The target is a histidine phosphatase family protein from Bacillales, and the sequence used here may be a single domain of it. Its binding site takes in two β-strands, the loops that adjoin them and the faces of nearby helices. The binder is a 74-residue minibinder that lays one strand between the two target strands and rests two helices against the neighbouring surface. All structures and effects described here are computed predictions about the interface, not measurements.

Target sequence: MSENDLIVVSPTRRTLQTAFIWSNDIQCEKIISPMVSPRLFPQKTEGHTLPCDEIMGIEKIGNEFSTFILDQHSPTDLWTKGINTMPDQEFRILVERLLSCCKQRSKDKVYIVSHDGTITSYRQLISNLSFSREDFLIEGGWVNVQY

Starting binder sequence: SINGELVIMVSFRAAEIIYDALQEFYENPSVETIKAIIERIEKEYNSLNPALKELIERQYRKIMKRLKEFIKEN

Co-folded model of the target and the binder:
């Protein structure tokens, strides 16, 4: 990880803590985006989130994680509603927009710090392959993906 | 078309524990509690698989240096 990289992190406490511990003394751009917040996989129109998957309020994030910048391109209502049960068509549009913006930044690598369901959704969209819960990464698991 | 490299990572509980222990120290620095804080951080770091240890080793060492310097100064 270097100064020419980008970190995009979910606005939950555990993912922010992971990104902080990983990148604390690296002078790269660090962005918090609800577009990588918790998402049920497979997609469901209803469902519960665990307390650890609760999106932190913007004020609390600013006070505790001030070195991270809130994504100004995310729809405002995602900071409360998130993407947990968002319909697939709407989700695909947001993901495509996020990834296109990342490519336009001309960064060497983009790091997404997120959740097992959300990551699996991203992997499925990027690869155009069918994934299942058997494909979930474990805690601290990662993959490199060409996008 | 434009291609890029994406690294996608799932958060891990040890980072939360290490962060919370460190935050506990910064909010209330204390010689009486710092040994327990150091011990908790070491335990969580040492329990990580080798890839995660390597990933955060630099940050871990800086944290431990800061905490041990506090003991020396007090």
């Amino acid at each position: 990880m270097s100064e020419n990289d980008l970190i995009v992190v979910s606005p939950t406490r555990r993912t922010l803590q992971t990104a902080f511990i990983w990148s604390n003394d690296i002078q790269c751009e660090k962005i918090i985006s609800p577009m990588v917040s918790p998402r049920l996989f497979p997609q469901k129109t209803e469902g519960h989130t665990l307390p650890c998957d609760e999106i932190m309020g913007i004020e609390k994030i600013g006070n505790e994680f001030s070195t991270f910048i809130l994504d100004q391109h995310s729809p405002t209502d995602l900071w409360t509603k998130g993407i947990n049960t968002m319909p697939d068509q709407e989700f695909r549009i947001l993901v495509e927009r996020l990834l296109s913006c990342c490519k336009q930044r001309s960064k060497d690598k983009v790091y997404i710090v997120s959740h097992d369901g959300t990551i699996t959704s991203y992997r499925q969209l990027i690869s155009n392959l069918s994934f299942s819960r058997e494909d979930f990464l474990i805690e601290g698991g990662w993959v490199n993906v060409q996008y | 078309s434009i291609n890029g490299e994406l690294v996608i990572m799932v958060s891990f509980r040890a980072a939360e524990i290490i962060y919370d222990a460190l935050q506990e120290f910064y909010e209330n620095p204390s010689v009486e509690t710092i040994k327990a804080i150091i011990e908790r951080i070491e335990k969580e770091y040492n329990s990580l698989n080798p890839a995660l240890k390597e990933l955060i080793e630099r940050q871990y060492r800086k944290i431990m240096k800061r905490l041990k310097e506090f003991i020396k100064e007090n």

In the starting design, the binder's strand makes backbone hydrogen bonds with the target's Val110 to Ser114 on one side and Gly140 to Tyr147 on the other. A short loop at binder positions 11 and 12 leads into the first helix, which lies along the target helix running from Arg13 to Trp22. The binder's third helix reaches the target's Ile21, Trp22, Asp25 and Trp142. Every mutation is made in the binder, and each design is built on and compared with the running best, which is initially the starting design.

Met9Thr is predicted to weaken binding greatly. Met9, in the binder's strand, touches the target's Trp22, Gly140 and Trp142. Threonine keeps both tryptophans and the strand pairing, trades Gly140 for Val113 and hydrogen-bonds to the backbone of Gly141. Nearby, the binder's Val7 loses the target's Trp142 and its Ser11 loses Thr18. A short, polar side chain probably fills the space by the tryptophans less well than methionine does.

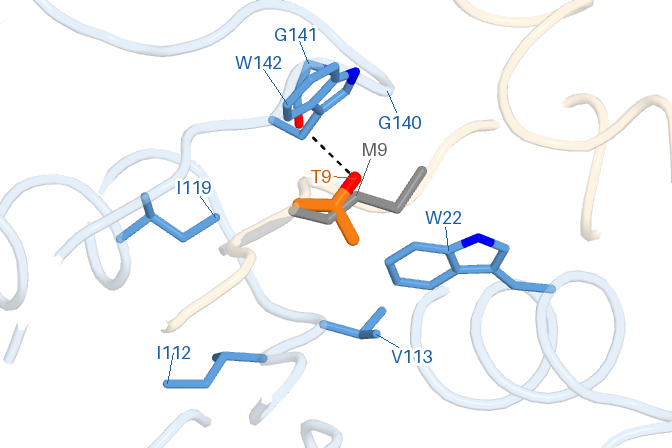
Met9Thr near the target's Trp22, Gly141 and Trp142, with the old side chain in gray, the new one in orange and target residues in blue. These views use one predicted model apiece and draw its polar contacts as dashes; the text counts only contacts that most of the models share.

Tyr19Gln is expected to hurt considerably. From the binder's first helix, Tyr19 lies against the target's Gln17, Phe20, Ile21, Glu64 and Phe65, and hydrogen-bonds to Glu64. Glutamine stays with Gln17, Phe20 and Ile21 and forms a hydrogen bond to Gln17, but reaches neither Glu64 nor Phe65. This patch seems to suit a broad aromatic ring with a polar tip.

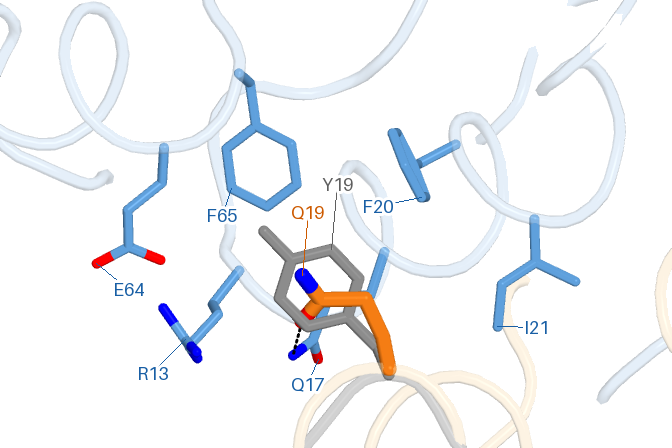
Tyr19Gln with the target's Gln17, Phe20, Ile21, Glu64 and Phe65.

With Met9Asn, binding is predicted to be severely impaired. The complex cannot be modelled reliably, so there are no new contacts to set against those of methionine. Like threonine, asparagine is shorter and more polar, which suggests that the surface formed by the target's Trp22 and Trp142 needs a longer, nonpolar partner.

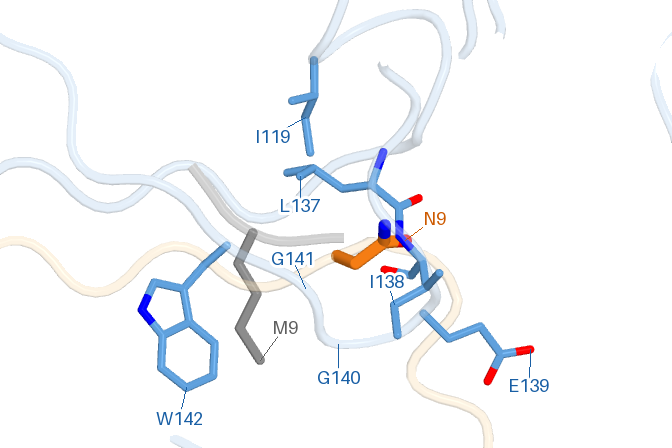
Met9Asn laid onto the earlier design's pose, near the target's Ile119, Gly140, Gly141 and Trp142.

Ala15Ile is predicted to weaken binding sharply. Ala15 sits where the binder's first helix meets the target's Thr18 and Ile21, and the isoleucine design has no dependable binding arrangement. The helices probably approach too closely here to admit a bulky, branched side chain, even a hydrophobic one.

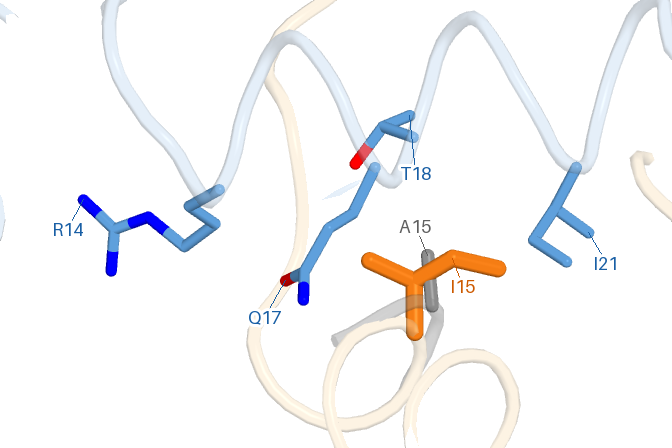
Ala15Ile facing the target's Arg14, Gln17, Thr18 and Ile21.

Leu6Arg is expected to hurt badly. Leu6, in the binder's strand, nestles among the target's Val110, Ile112 and Tyr147 while its backbone pairs with Val145. With arginine, the binder's placement becomes uncertain. A likely cause is the cost of putting a charged group into this hydrophobic cluster.

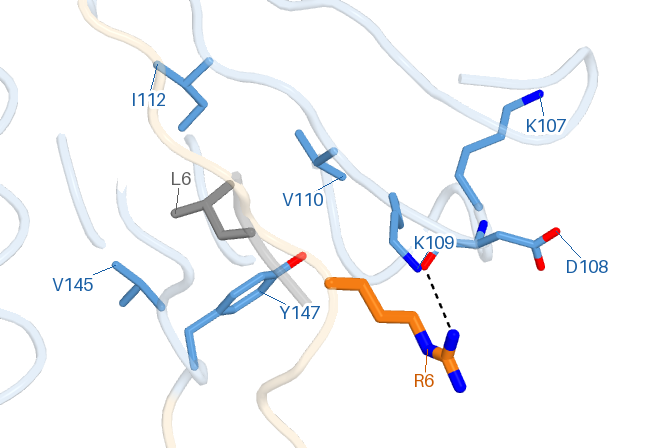
Leu6Arg among the target's Val110, Ile112, Val145 and Tyr147.

Gln59Ala is predicted to impair binding. Gln59, on the binder's third helix, touches the target's Ile21 and hydrogen-bonds to Asp25. Alanine gives up both and contacts only Asn24, while the binder's Ile18 moves into contact with the target's Ile21. Glutamine's length and amide group appear useful at this spot, where nonpolar and acidic surfaces meet.

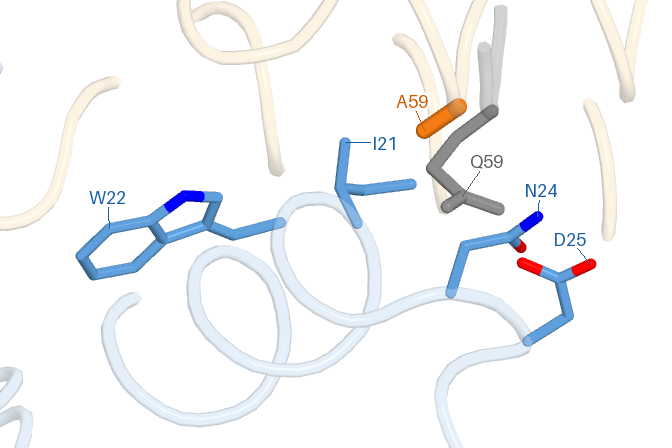
Gln59Ala beside the target's Ile21, Trp22, Asn24 and Asp25.

For Glu16Asp, the prediction is much weaker binding. Glu16, on the binder's first helix, rests against the target's Arg14 and Gln17 and forms a salt bridge with Arg14. The aspartate design yields no trustworthy model of the complex. Since the charge is unchanged, aspartate's shorter reach or its poorer fit within a helix may be responsible.

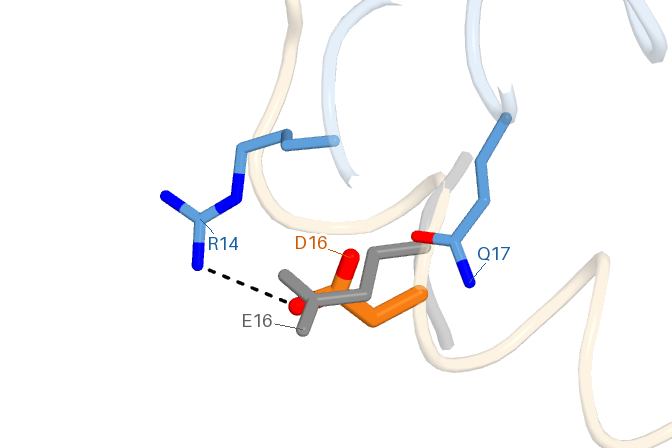
Glu16Asp next to the target's Arg14 and Gln17.

Val7Gln is expected to hurt. Val7, in the binder's strand, lies against the target's Tyr111 and Trp142, and its backbone pairs with Val110 and Ile112. Glutamine retains all of this and adds a hydrogen bond to Lys109, so its contacts do not explain the loss. A nonpolar, β-branched residue may simply be better at supporting the strand and covering the aromatic rings.

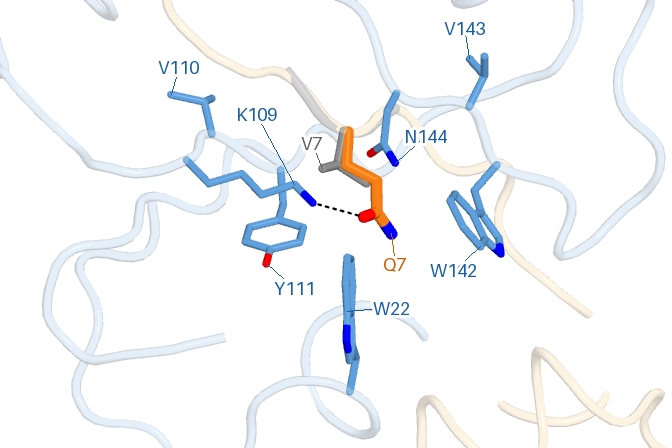
Val7Gln with the target's Lys109, Tyr111 and Trp142.

Ser11Pro is predicted to improve binding. Ser11, in the loop after the binder's strand, touches the target's Arg14, Thr15 and Thr18 and makes backbone hydrogen bonds with Ser114 and Gly140. Proline, which has no backbone NH, loses the bond to Ser114 but keeps the rest. The binder's Val10 and Phe12 also lose backbone hydrogen bonds, to the target's Gly140 and Thr18 respectively. The gain is therefore hard to read from the contacts, and may come from the ring holding the loop in a shape that fits. This design becomes the running best.

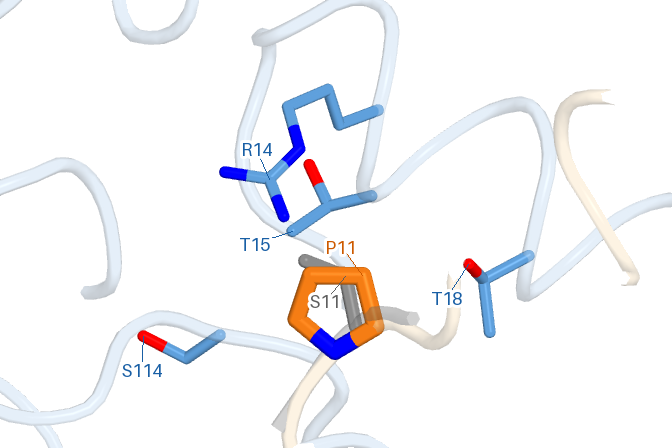
Ser11Pro beside the target's Arg14, Thr15, Thr18 and Ser114.

Met9Thr, now made alongside Pro11, is predicted to weaken binding. Threonine again keeps methionine's contacts with the target's Trp22 and Trp142, and adds Val113 and a hydrogen bond to the Gly141 backbone. Next door, the binder's Val10 loses touch with the target's Asp116 and Gly141, including its own backbone bond to Gly141. In both settings, threonine's extra hydrogen bond apparently fails to make up for the lost nonpolar bulk.

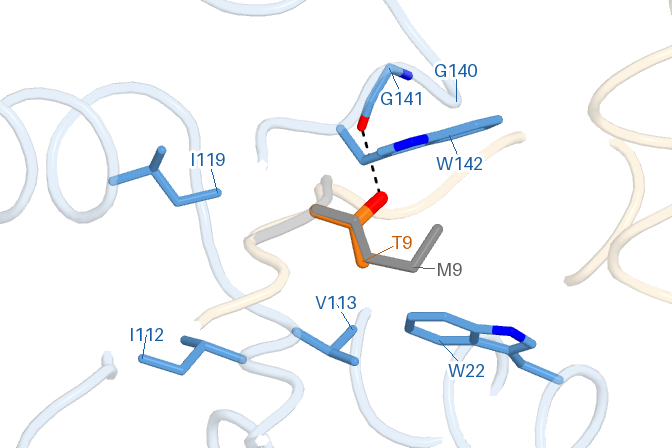
Met9Thr with the target's Trp22, Val113, Gly141 and Trp142.

Glu16Gln is expected to make little difference. Glutamine stays against the target's Gln17 but loses glutamate's contact and salt bridge with Arg14, and the binder's Val10 regains its backbone bond to the target's Gly140. The salt bridge thus looks dispensable, at least with Pro11 present. Taken with the aspartate design, this suggests that length or helix preference matters more than charge. The running best keeps Glu16.

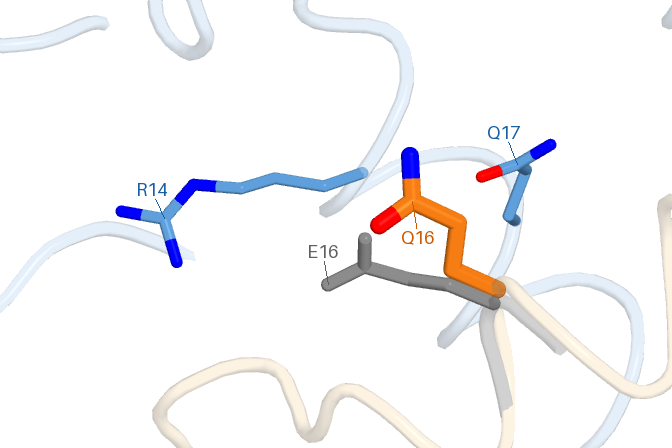
Glu16Gln near the target's Arg14 and Gln17.

Phe12Met is predicted to impair binding heavily. From the binder's loop, Phe12 covers the target's Thr18, Glu139 and Gly140. Methionine loses this packing and is left with a backbone hydrogen bond to Thr18. Glycine has no side chain and leaves the target's backbone exposed, so a flat, rigid ring probably covers this surface better than a flexible chain can.

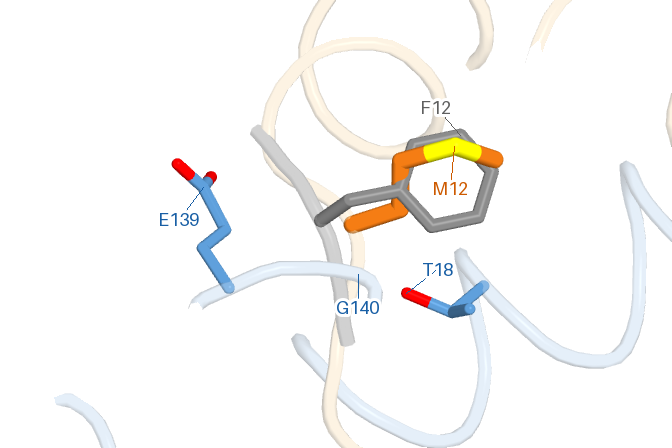
Phe12Met by the target's Thr18, Glu139 and Gly140.

Ile8Met is predicted to strengthen binding. Ile8, in the middle of the binder's strand, touches the target's Ile112 and Ile119 and pairs with Val143 through its backbone. Methionine preserves these interactions and extends its side-chain contacts to Tyr122, Arg123, Val143 and Val145. The longer, unbranched chain seems to fill a largely hydrophobic pocket between the target's strands and helix that isoleucine only partly occupies. The running best now carries Ile8Met/Ser11Pro.

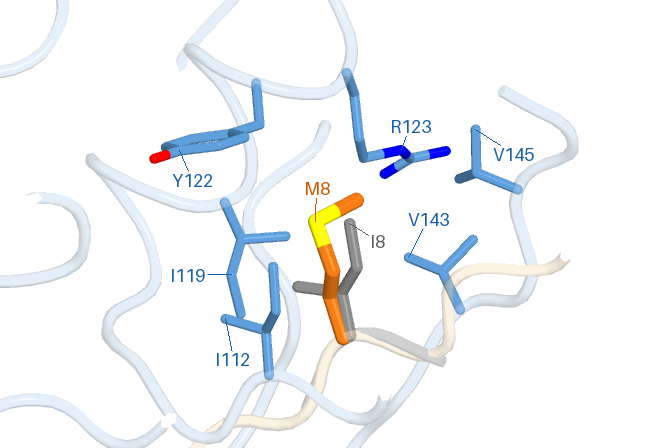
Ile8Met among the target's Ile112, Ile119, Tyr122, Arg123, Val143 and Val145.

Ile18Met is expected to hurt. Ile18, on the binder's first helix, only grazes the target's Ile21, whereas methionine makes fuller contact with it. At the same time the binder's Ile56 loses the target's Ile21, and its Leu52 gains Trp142. The new contact may just displace an existing one, or methionine may disturb the packing between the binder's own helices.

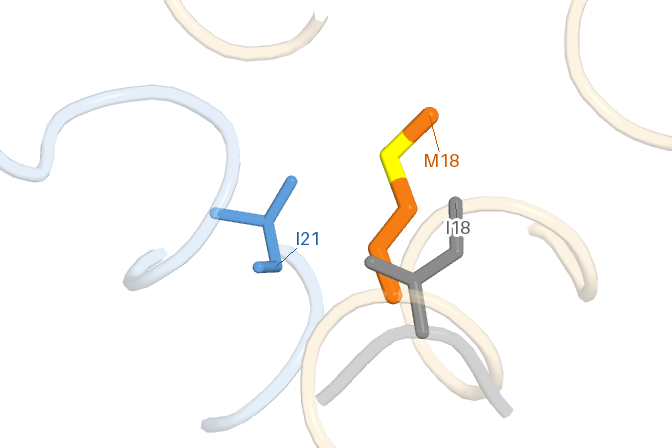
The binder's Ile18Met beside the target's Ile21.

Met8Tyr is predicted to weaken binding. Tyrosine reaches the same target residues as methionine, from Ile112 and Ile119 to Tyr122, Arg123, Val143 and Val145, while the binder's Val10 loses the target's His115. These contacts do little to explain the difference. The pocket may reward reach but accommodate a flexible chain more easily than a rigid ring with a hydroxyl group.

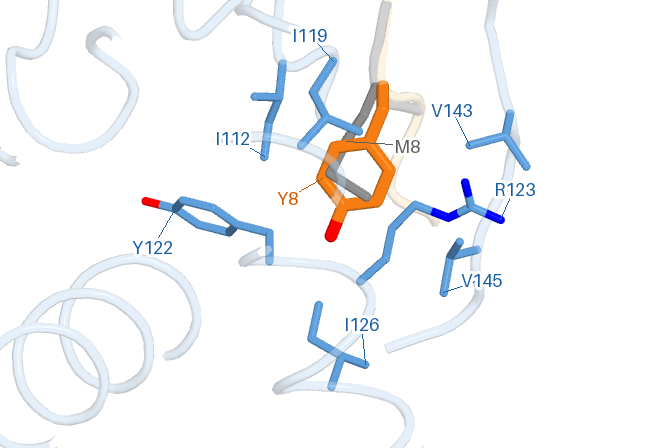
Met8Tyr among the target's Ile112, Ile119, Tyr122, Arg123, Val143 and Val145.

With Glu5Lys, predicted binding is about the same. Glu5, near the beginning of the binder's strand, touches the target's Lys109, pairs with the backbone of Val110 and hydrogen-bonds to Asn144. Lysine loses only the bond to Asn144. Tolerance of a charge reversal suggests that this position contributes mainly through its backbone. Glu5 is retained.

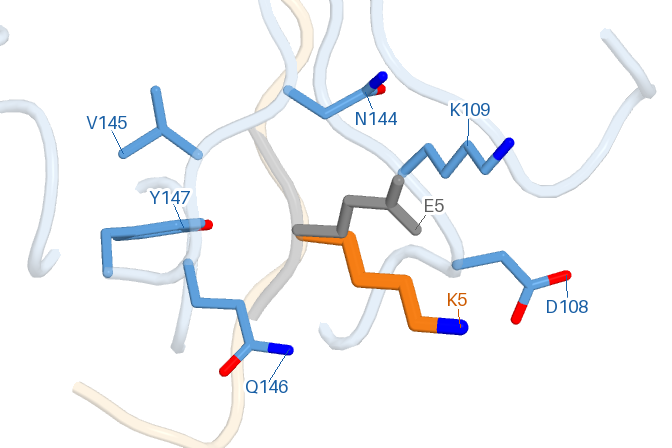
Glu5Lys near the target's Lys109 and Asn144.

Glu16Gln, made on the Ile8Met/Ser11Pro design, is expected neither to help nor to hurt. In this running best, glutamate touches the target's Arg14 without forming a salt bridge, and glutamine touches both Arg14 and Gln17. A neutral side chain of the same length again seems to serve equally well, and the mutation is not carried forward.

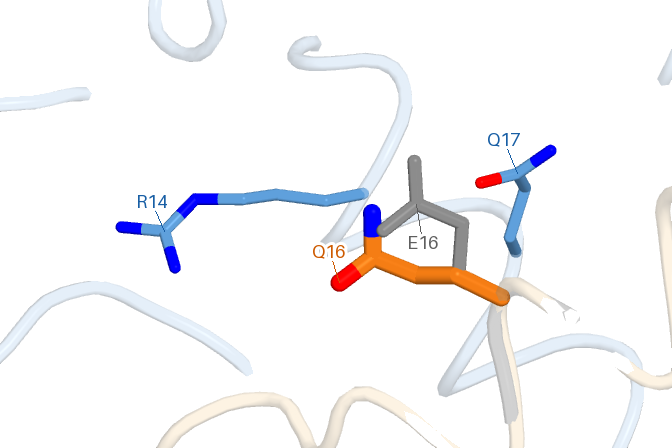
Glu16Gln alongside the target's Arg14 and Gln17.

Leu52Ala is predicted to impair binding substantially. Leu52, on the binder's third helix, touches the target's Gly140, while alanine makes no consistent contact with the target. The effects spread: the binder's Ala51 loses the target's Trp142, and its Pro11 loses both Thr18 and the backbone bond to Gly140. Leucine's bulk probably braces the binder's helix and loop against this part of the site.

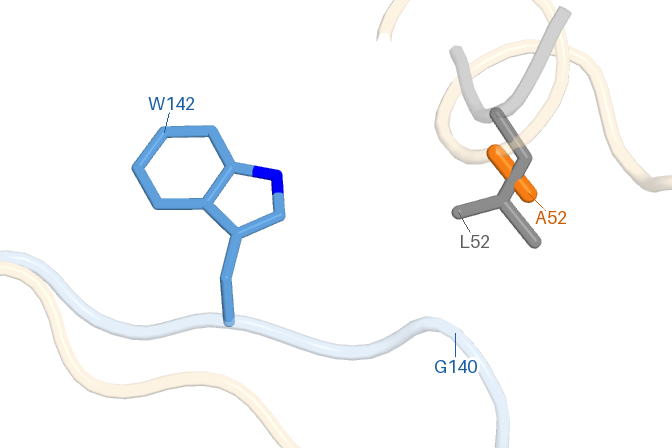
Leu52Ala near the target's Gly140 and Trp142.

Val7Ile is predicted to leave binding essentially unchanged. Isoleucine keeps valine's strand pairing and its contacts with the target's Tyr111 and Trp142, and also reaches Lys109 and Asn144. The binder's Met8, meanwhile, loses the target's Arg123. Given the glutamine result, nonpolar, β-branched character appears to count for more here than additional reach. Val7 stays in the running best.

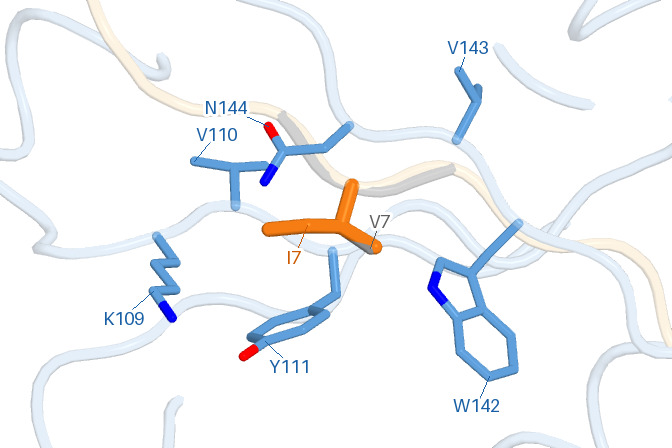
Val7Ile with the target's Lys109, Tyr111, Trp142 and Asn144.

The best design overall is Ile8Met/Ser11Pro. It is predicted to bind far better than the starting design, and its interface is modelled with confidence.

Final binder sequence: SINGELVMMVPFRAAEIIYDALQEFYENPSVETIKAIIERIEKEYNSLNPALKELIERQYRKIMKRLKEFIKEN

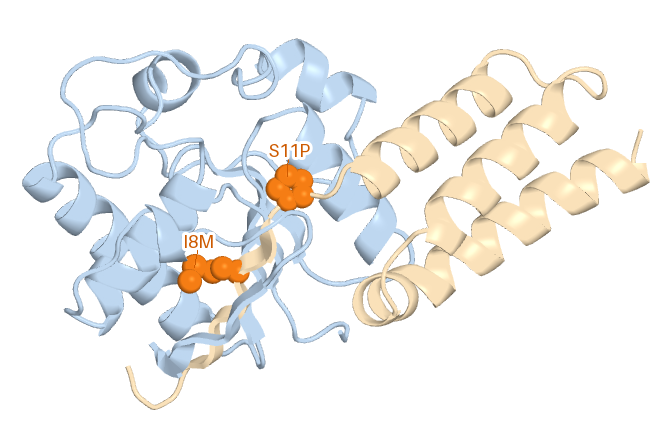
The whole final complex, with the target in pale blue, the binder in pale orange and the side chains that differ from the start as orange spheres.

The predictions favor a binder whose strand pairs with both target strands and carries nonpolar side chains from positions 6 to 9. They favor leucine at 6 against the target's Val110, Ile112 and Tyr147, and valine or isoleucine at 7 against Tyr111 and Trp142. Methionine is preferred both at 8, reaching toward the target's Tyr122 and Arg123, and at 9, beside Trp22 and Trp142. In the binder's loop, the preference is for proline at 11 and an aromatic ring at 12 over the target's Glu139 and Gly140.

On the binder's helices, the predictions favor a small residue at 15, isoleucine at 18, tyrosine at 19 reaching the target's Glu64 and Phe65, a bulky nonpolar residue at 52, and glutamine at 59 near the target's Ile21. Position 16 accepts glutamate or glutamine, and position 5 tolerates either charge.

The changes predicted to weaken binding, and so best avoided, are polar or charged side chains at 6, 7 and 9, tyrosine in place of methionine at 8, added bulk at 15, methionine at 18, aspartate at 16, loss of the rings at 12 and 19, and trimming 52 or 59 to alanine. Across these models, a side chain whose shape and polarity suit its surroundings is a better guide than an extra hydrogen bond or contact.